Q: The target is a Methanoplanus glutaredoxin: MGENLNIVVYTLEICPNCEILKTFIKANGFEYSELDLSDPVNMTELRLNNVFVREAPVLQVGDTFLTSSEIFKEGSVNADTVLPLIKGD
The starting binder is an antibody Fv: VH: EVQLLESGGGVVQPGGSLRLSCAASGFRFIIYVMNWVRQAPGRGLEWVSAIKYPRSNTYYADSVKGRFTISRDNSKNTLYLQMNSLRAEDTAVYYCAKLRRPFLHLPKDLDSDYWGQGTLVTVSS VL: DIVMTQSPLSLPVTPGEPASISCRSSQSFLDALSPLYLDWYLQKPGQSPQLLIYLTSKRASGVPDRFSGSGSGTDFTLKISRVEAEDVGVYYCMQQVGGRATFGQGTRLEIK

Modelled complex:
């Protein structure tokens, strides 16, 4: 079993969708760390990795990122995309 | 132990095609950006292509764009490179690699890179 | 795209002496973070490349402290304080930007 290291959620202070994602991750039994999306260093690092952020949240697992449009489908977490990534299988 | 095992190399005529495979094991394949890097005989390293999850986000060196297609099958932990319209200058050892990504905040175990032993592609008339 | 230019391309060194390899990146739009995104690789004879230095100055696991890296703007340097026989090989700088990677031409380090 792989460890649940390297799950990072990029958030903003007022972010309903961030809370939805964080709840989804915890409900599936995973831990995560948070980074502030408004921090210019974090935004620059995302841009250097070809992640074009339009809104929070952004999910990172290892080298891989999902933007909000990839995380959510019709207002809820797109489990078909998100679950394989956070499980790492 | 992490392993990357390339296969599919061989001799092919100019204009021909080959498909390279890289079998990955010992790490969580889906969460990493995977790369092809090549090295012509007696020459330096040349990055060829990369792919990440999801939606098969792909990146190519200008020298191969439009001719090569990178893909991955995360259920088989396998990376592919479809090479079409091959030219003599494509002759090289092709490496499958997980390269360290440029992040400030990665854990130390993500700071490593892994390389296969390579597979030789020879394009000759 | 980025061009990485190394100097020298051939570096004969007497064992026990220092060595220095330079790398210049053509990429300037990332100046605020550029010193952070330069890696060095060593390819020993007959082997696959291996990561030596990452984020300009951090040593990869198992790399001796005689290796050090530094850089500012677009100019980067790899130093070996005392060259040993096992250091023979080709050294490459590399940068990843915009989902692409670029290697320098390589510097062949040889024992005189």
């Amino acid at each position: 079993m792989g460890e649940n290291l390297n799950i990072v959620v990029y958030t903003l202070e007022i972010c309903p969708n961030c809370e939805i994602l964080k709840t989804f991750i915890k409900a599936n039994g995973f831990e995560y760390s948070e980074l502030d999306l408004s921090d210019p260093v974090n935004m620059t690092e995302l841009r250097l990795n070809n992640v074009f952020v339009r809104e929070a949240p952004v999910l990172q697992v290892g080298d891989t990122f999902l933007t909000s449009s990839e995380i959510f489908k019709e207002g809820s977490v797109n489990a078909d995309t998100v679950l394989p990534l956070i499980k790492g299988d | 132990e992490v392993q990357l095992l390339e296969s599919g190399g061989g001799v092919v005529q100019p204009g021909g095609s080959l498909r390279l495979s890289c079998a990955a094991s010992g790490f969580r394949f889906i969460i990493y950006v995977m790369n092809w890097v090549r090295q012509a005989p007696g020459r330096g390293l040349e990055w060829v292509s990369a792919i990440k999850y999801p939606r098969s986000n792909t990146y190519y060196a200008d020298s191969v764009k439009g001719r090569f297609t990178i893909s991955r099958d995360n259920s088989k932990n396998t990376l592919y490179l479809q090479m079409n319209s091959l030219r003599a200058e494509d002759t090289a050892v092709y490496y499958c690699a997980k390269l360290r990504r440029p992040f400030l905040h990665l854990p130390k175990d993500l700071d490593s890179d892994y390389w296969g032993q390579g597979t030789l592609v020879t394009v000759s008339s | 795209d980025i061009v990485m230019t190394q100097s020298p391309l051939s570096l004969p060194v007497t064992p026990g002496e220092p060595a220095s390899i330079s790398c210049r990146s053509s990429q300037s739009f990332l100046d605020a973070l550029s010193p952070l995104y330069l890696d060095w690789y060593l390819q020993k004879p007959g082997q696959s490349p291996q990561l030596l230095i990452y984020l300009t100055s951090k040593r990869a696991s198992g790399v001796p402290d005689r290796f050090s890296g530094s850089g500012s703007g677009t100019d980067f340097t790899l130093k070996i304080s005392r060259v040993e026989a096992e250091d023979v090989g080709v050294y490459y700088c590399m940068q990843q930007v915009g989902g692409r990677a670029t290697f320098g031409q390589g510097t062949r380090l040889e024992i005189k």
Where do they meet?

A: The heavy chain (HC) lies across the target's Val61 to Leu66 and Thr81 to Gly88, and reaches Glu45, Asn49 and Asn50. The light chain (LC) meets the helix bearing Thr44 and Leu48. Numbering is sequential along each chain, and residues without HC or LC belong to the target. All structures and effects on binding here come from computed models of the complex, not measurements.

Q: What does the first step, HC K52R in CDR-H2 with HC P102F in CDR-H3, do?

A: It ranks better and becomes the parent, the best design so far. HC Lys52 only grazes the target, whereas the longer arginine hydrogen-bonds to the Asn49 backbone and rests against Phe65. HC Phe102 gives up the proline's contact with Asn49 and just brushes Glu45. Arginine's reach may help, but the two effects cannot be separated.

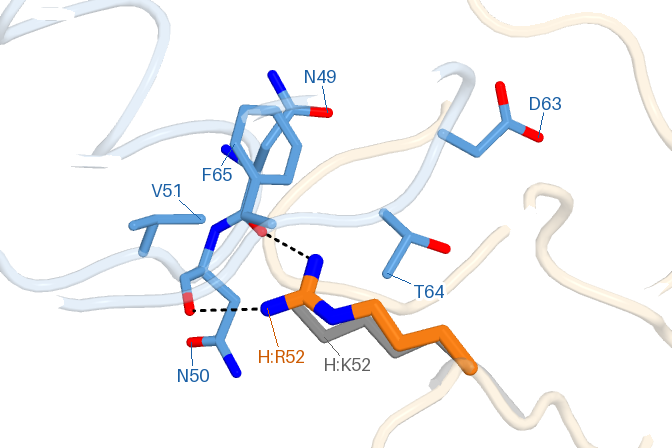
HC K52R near target Asn49 and Phe65, with the old side chain gray, the new one orange and target residues blue. Each close-up shows one of several predicted models, with close polar atoms joined by dashes; a bond that most other predictions lack is treated as absent in the text.

Q: And HC I31Q, in CDR-H1?

A: This substitution is predicted to be beneficial and is kept. Isoleucine lies against Val61, Gly62 and Leu85. Glutamine retains the Val61 contact and the backbone bonds to Asp63 and Thr64, touches Gly88, and adds hydrogen bonds to Asn6 and the Leu85 backbone. Its amide probably satisfies polar groups that a hydrocarbon cannot.

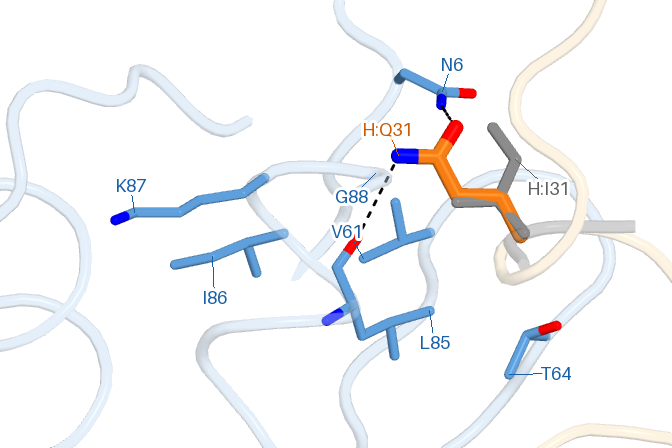
HC I31Q with target Asn6, Val61, Thr64 and Leu85.

Q: What about HC R28N, in the same loop?

A: It ranks far worse, so the parent stands. Both side chains touch Gly88, but HC Ile30 and HC Gln31 lose that residue, and HC Gln31 loses its bond to Asn6. Asparagine may unsettle the loop.

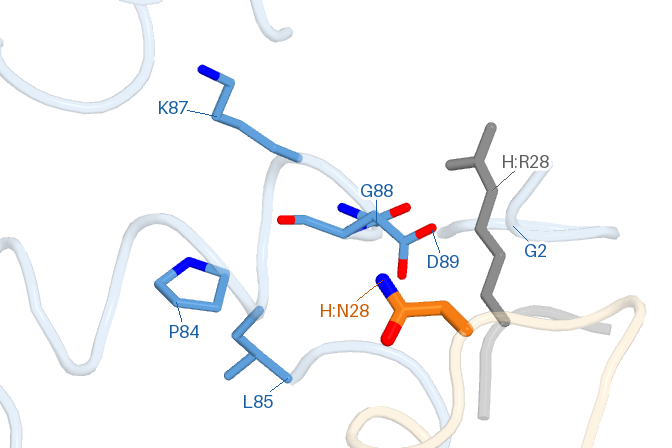
HC R28N near target Lys87, Gly88 and Asp89.

Q: How does LC F29Y, in CDR-L1, fare?

A: It ranks better and joins the parent. Neither ring contacts the target steadily, so any effect is presumably indirect. HC Arg52 switches its backbone partner from Asn49 to Phe65, HC Val33 regains a bond to Asp63, and HC Gln31 settles against Leu85. The contacts do not show how the added hydroxyl causes this.

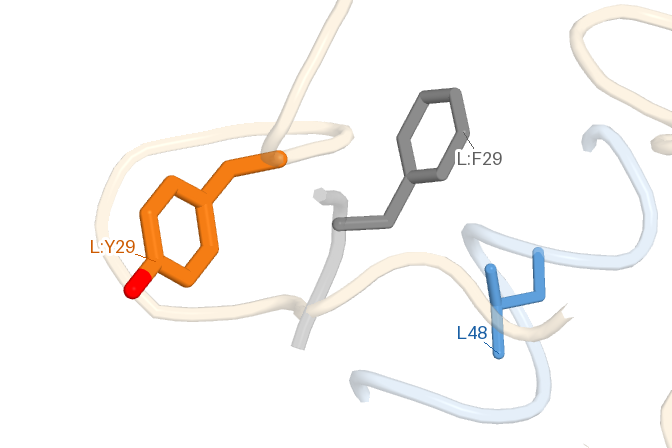
LC F29Y with target Leu48.

Q: What happens with HC P54L, in CDR-H2?

A: It is predicted to be strongly deleterious and is dropped. Leucine keeps proline's contact with Leu66 and also reaches Glu70, but HC Arg52 loses its Phe65 bond and the salt bridge it makes to Glu70 in the parent. Proline's rigid ring may hold the loop in a shape that positions the arginine.

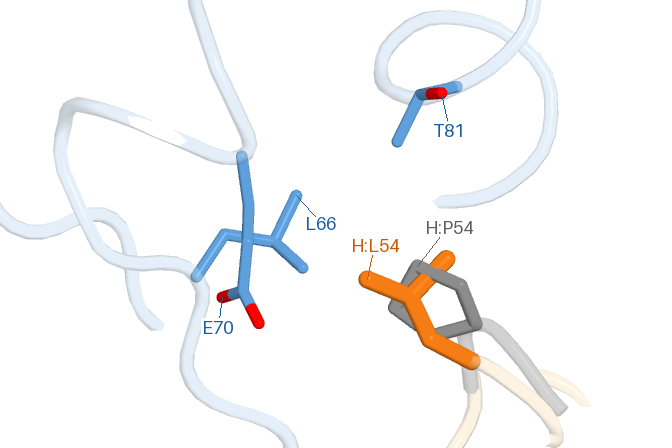
HC P54L beside target Leu66, Glu70 and Thr81.

Q: And HC R28L?

A: The predicted effect is neutral, and the parent is unchanged. Leucine touches Gly88 as arginine does. The positive charge therefore seems dispensable, and losing it is unlikely to explain the asparagine result.

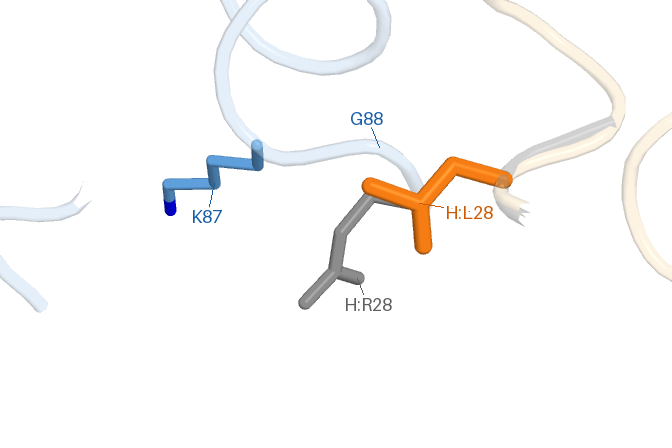
HC R28L beside target Lys87 and Gly88.

Q: What does HC P54A do?

A: It ranks far worse and is discarded. Alanine loses Leu66, and HC Arg52 again lets go of Phe65 and Glu70. Since larger and smaller side chains both fare poorly, loop shape is a likelier explanation than size.

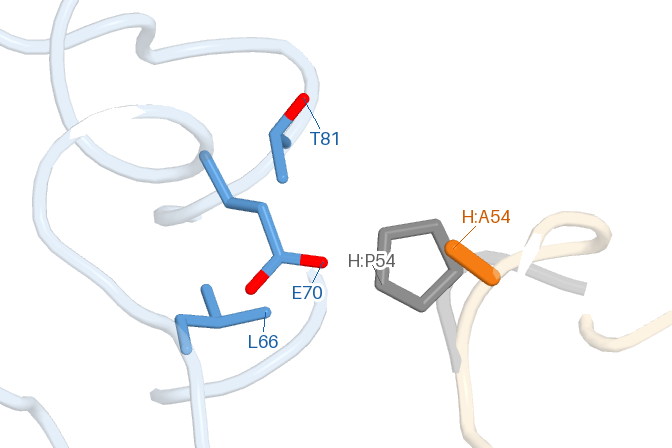
HC P54A near target Leu66, Glu70 and Thr81.

Q: What of HC P54S with HC F103R, in CDR-H3?

A: The pair ranks far below the parent, which stays. Serine has no lasting target contact, and HC Arg52 loses the same bonds. HC Phe103 lies against Glu45, Asp63 and Phe65, while its replacement only hydrogen-bonds to the Gly62 backbone. Losing the aromatic surface may hurt, but replacing the proline could account for the result alone.

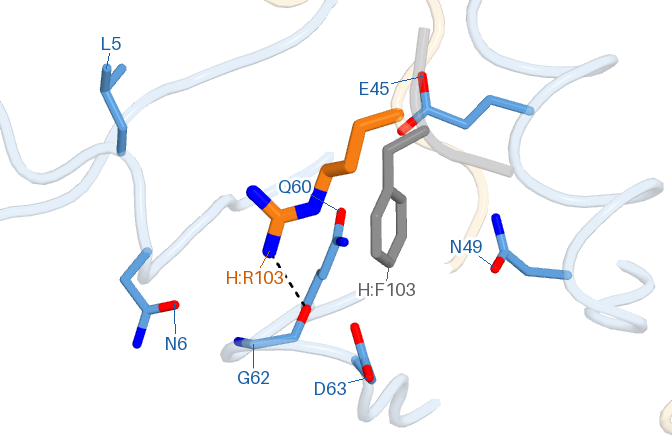
HC F103R among target Glu45, Gly62 and Asp63.

Q: How about HC Y53D in CDR-H2 with LC L30F in CDR-L1?

A: Together they are predicted to be deleterious and are not kept. HC Tyr53 covers Thr81 and Leu85 and hydrogen-bonds to the Thr81 backbone, all of which the short, charged aspartate loses. LC Phe30 loses the leucine's hold on Arg47 and Leu48, and the binder shifts. Either loss could be responsible.

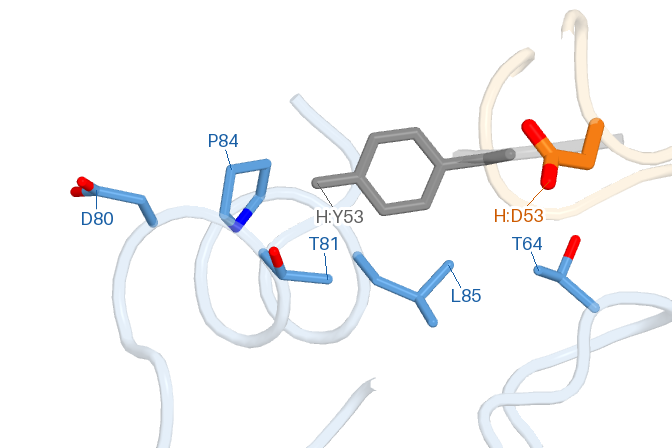
HC Y53D near target Thr81, Pro84 and Leu85.

Q: And HC L104N with HC L106F, both in CDR-H3?

A: They rank about level with the parent, which is retained. HC residue 104 bonds to Glu45 through its backbone, which asparagine does equally well. HC Leu106 merely skims the target, and phenylalanine's new contact with Leu5 brings no evident net gain.

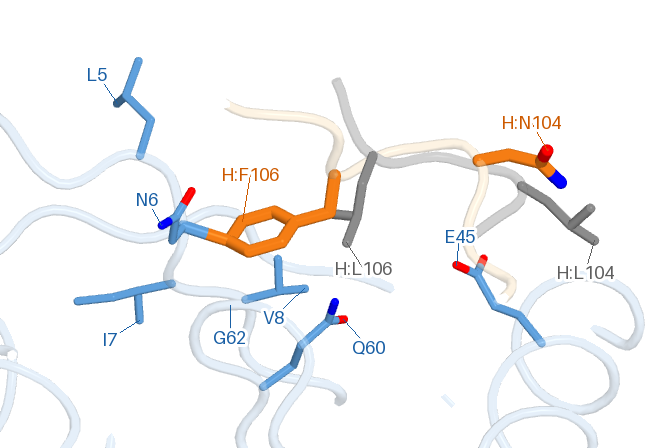
HC L104N and HC L106F near target Leu5, Val8 and Glu45.

Q: What comes of HC Y53G with LC D31N, in CDR-L1?

A: This step ranks far worse and is set aside. Glycine has no side chain to cover Thr81 and Leu85, and uncharged asparagine cannot keep the salt bridge from LC Asp31 to Arg47. HC Pro54 also leaves Leu66, and HC Phe102 loses the contacts it has in the parent with Leu48 and Asn49. Each substitution's share is unknown.

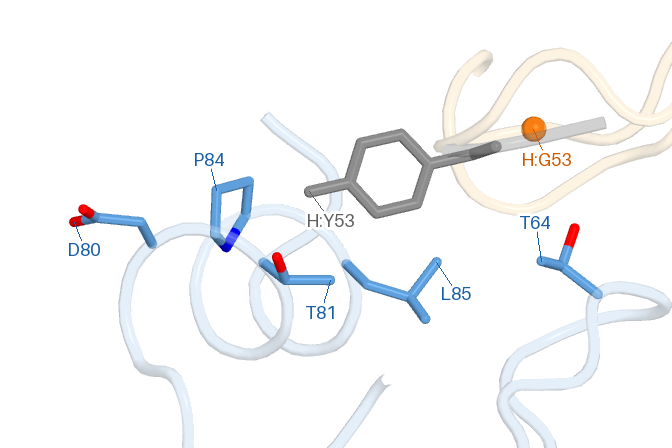
HC Y53G near target Thr64, Thr81 and Leu85.

Q: What about HC L110T, in CDR-H3?

A: It is predicted to be neutral, so the parent remains. Leucine only brushes Asn6 and threonine makes no regular contact, suggesting there is little to lose here.

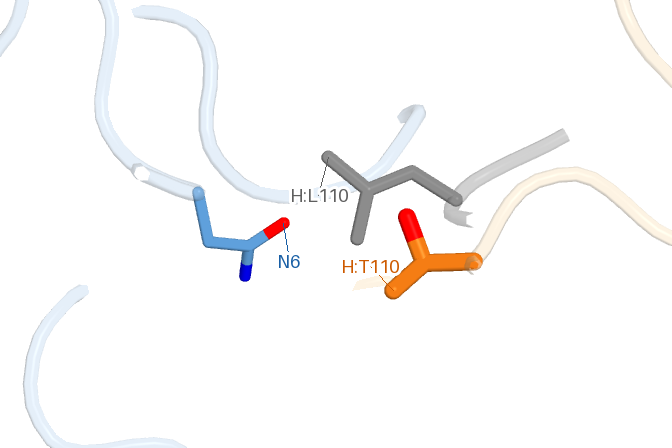
HC L110T with target Asn6.

Q: And LC L33F with LC Y37G, both in CDR-L1?

A: The combination ranks worse and is not adopted. LC Leu33 grazes Thr44, while the larger phenylalanine reaches Val41. Glycine removes LC Tyr37's contact with Leu48, and HC Phe102 loses Leu48 too. Uncovering this hydrophobic residue may outweigh the new contact, though neither substitution is tested alone.

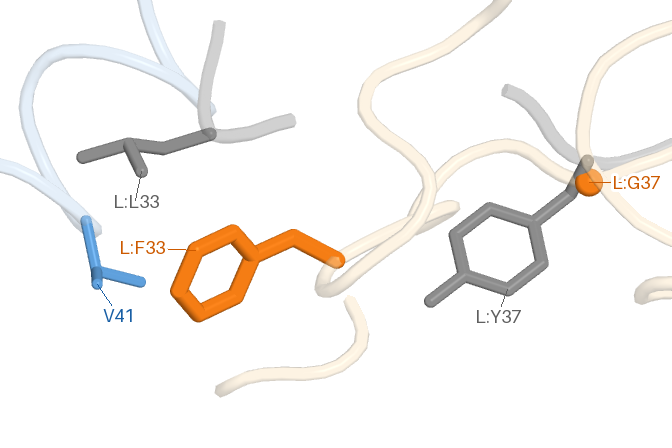
LC L33F and LC Y37G with target Val41, the old binder overlaid on the new pose.

Q: How do HC Y32S in CDR-H1 and HC P54R fare?

A: They are predicted to be strongly deleterious, leaving the parent in place. HC Tyr32 rests on Gly62 and Asp63, whereas serine hardly reaches the target, and neighbouring HC Gln31 loses its backbone pairing with Thr64. Arginine still touches Leu66 but lacks proline's backbone constraint. Either change may contribute.

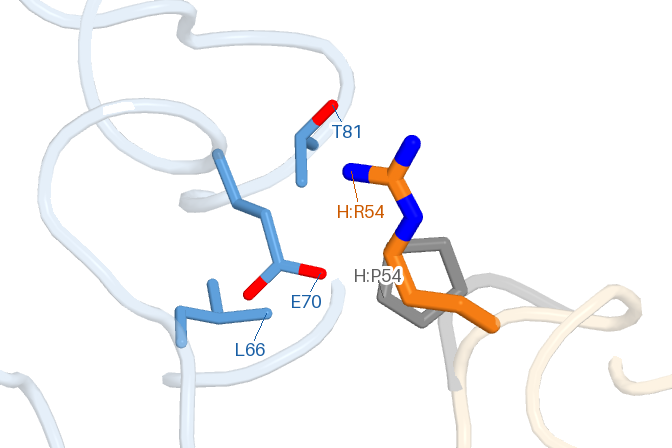
HC P54R beside target Leu66, Glu70 and Thr81.

Q: What about HC L104D with LC L30I?

A: This pair ranks worse and is dropped. HC Asp104 loses the backbone bond to Glu45 that leucine and asparagine both make, perhaps because the acidic side chains repel. LC Ile30 loses Arg47 and Leu48, as phenylalanine does there, suggesting that leucine's shape matters. The two effects remain entangled.

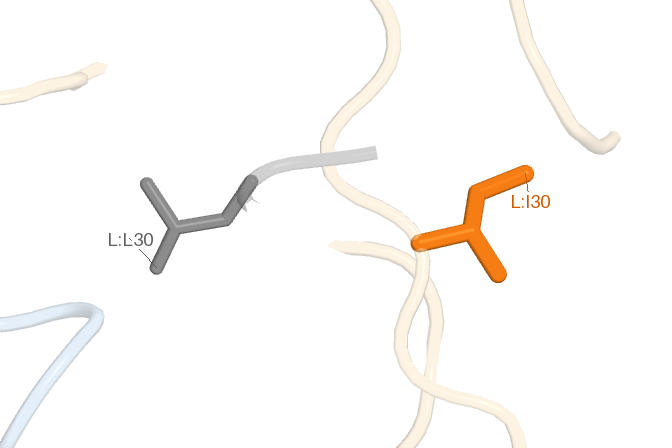
LC L30I, with the old binder overlaid on the new pose and no target residue near enough to draw.

Q: Which design is best overall?

A: The one carrying HC I31Q, HC K52R, HC P102F and LC F29Y ranks far better than the start and has a confidently predicted interface. Its sequence is: VH: EVQLLESGGGVVQPGGSLRLSCAASGFRFIQYVMNWVRQAPGRGLEWVSAIRYPRSNTYYADSVKGRFTISRDNSKNTLYLQMNSLRAEDTAVYYCAKLRRFFLHLPKDLDSDYWGQGTLVTVSS VL: DIVMTQSPLSLPVTPGEPASISCRSSQSYLDALSPLYLDWYLQKPGQSPQLLIYLTSKRASGVPDRFSGSGSGTDFTLKISRVEAEDVGVYYCMQQVGGRATFGQGTRLEIK

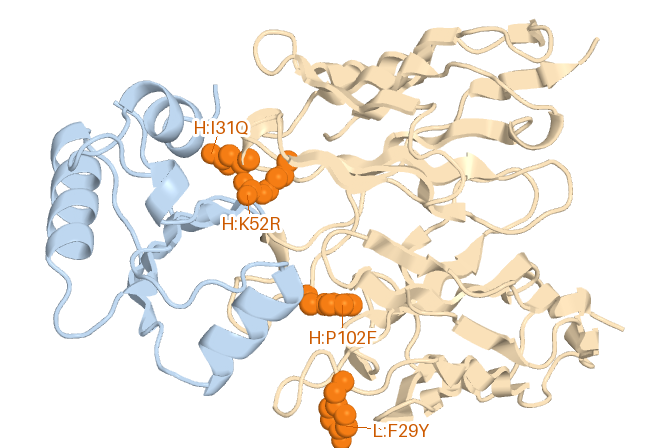
The final complex, with the target pale blue, the binder pale orange and side chains that differ from the start as orange spheres.

Q: What does this target want from a binder?

A: The predictions favor backbone pairing between CDR-H1 and Asp63 and Thr64, with glutamine at HC 31 reaching Asn6 and the Leu85 backbone. In CDR-H2 they favor proline at HC 54, apparently positioning HC Arg52 toward Phe65 and Glu70. Tyrosine is preferred at LC 29, for unclear reasons.

Paired substitutions give less certain support for aromatic rings at HC 32 by Asp63, HC 53 on Thr81 and Leu85, and HC 103 on Phe65. The same holds for hydrophobic cover of Leu48 by HC Phe102, LC Leu30 and LC Tyr37, and for an acid at LC 31 facing Arg47.

HC 106 and HC 110 appear more tolerant, and HC 28 accepts leucine. The models argue against replacing HC Pro54 or putting asparagine at HC 28 and, more tentatively, against shrinking the contacting tyrosines or placing an acid at HC 104 beside Glu45.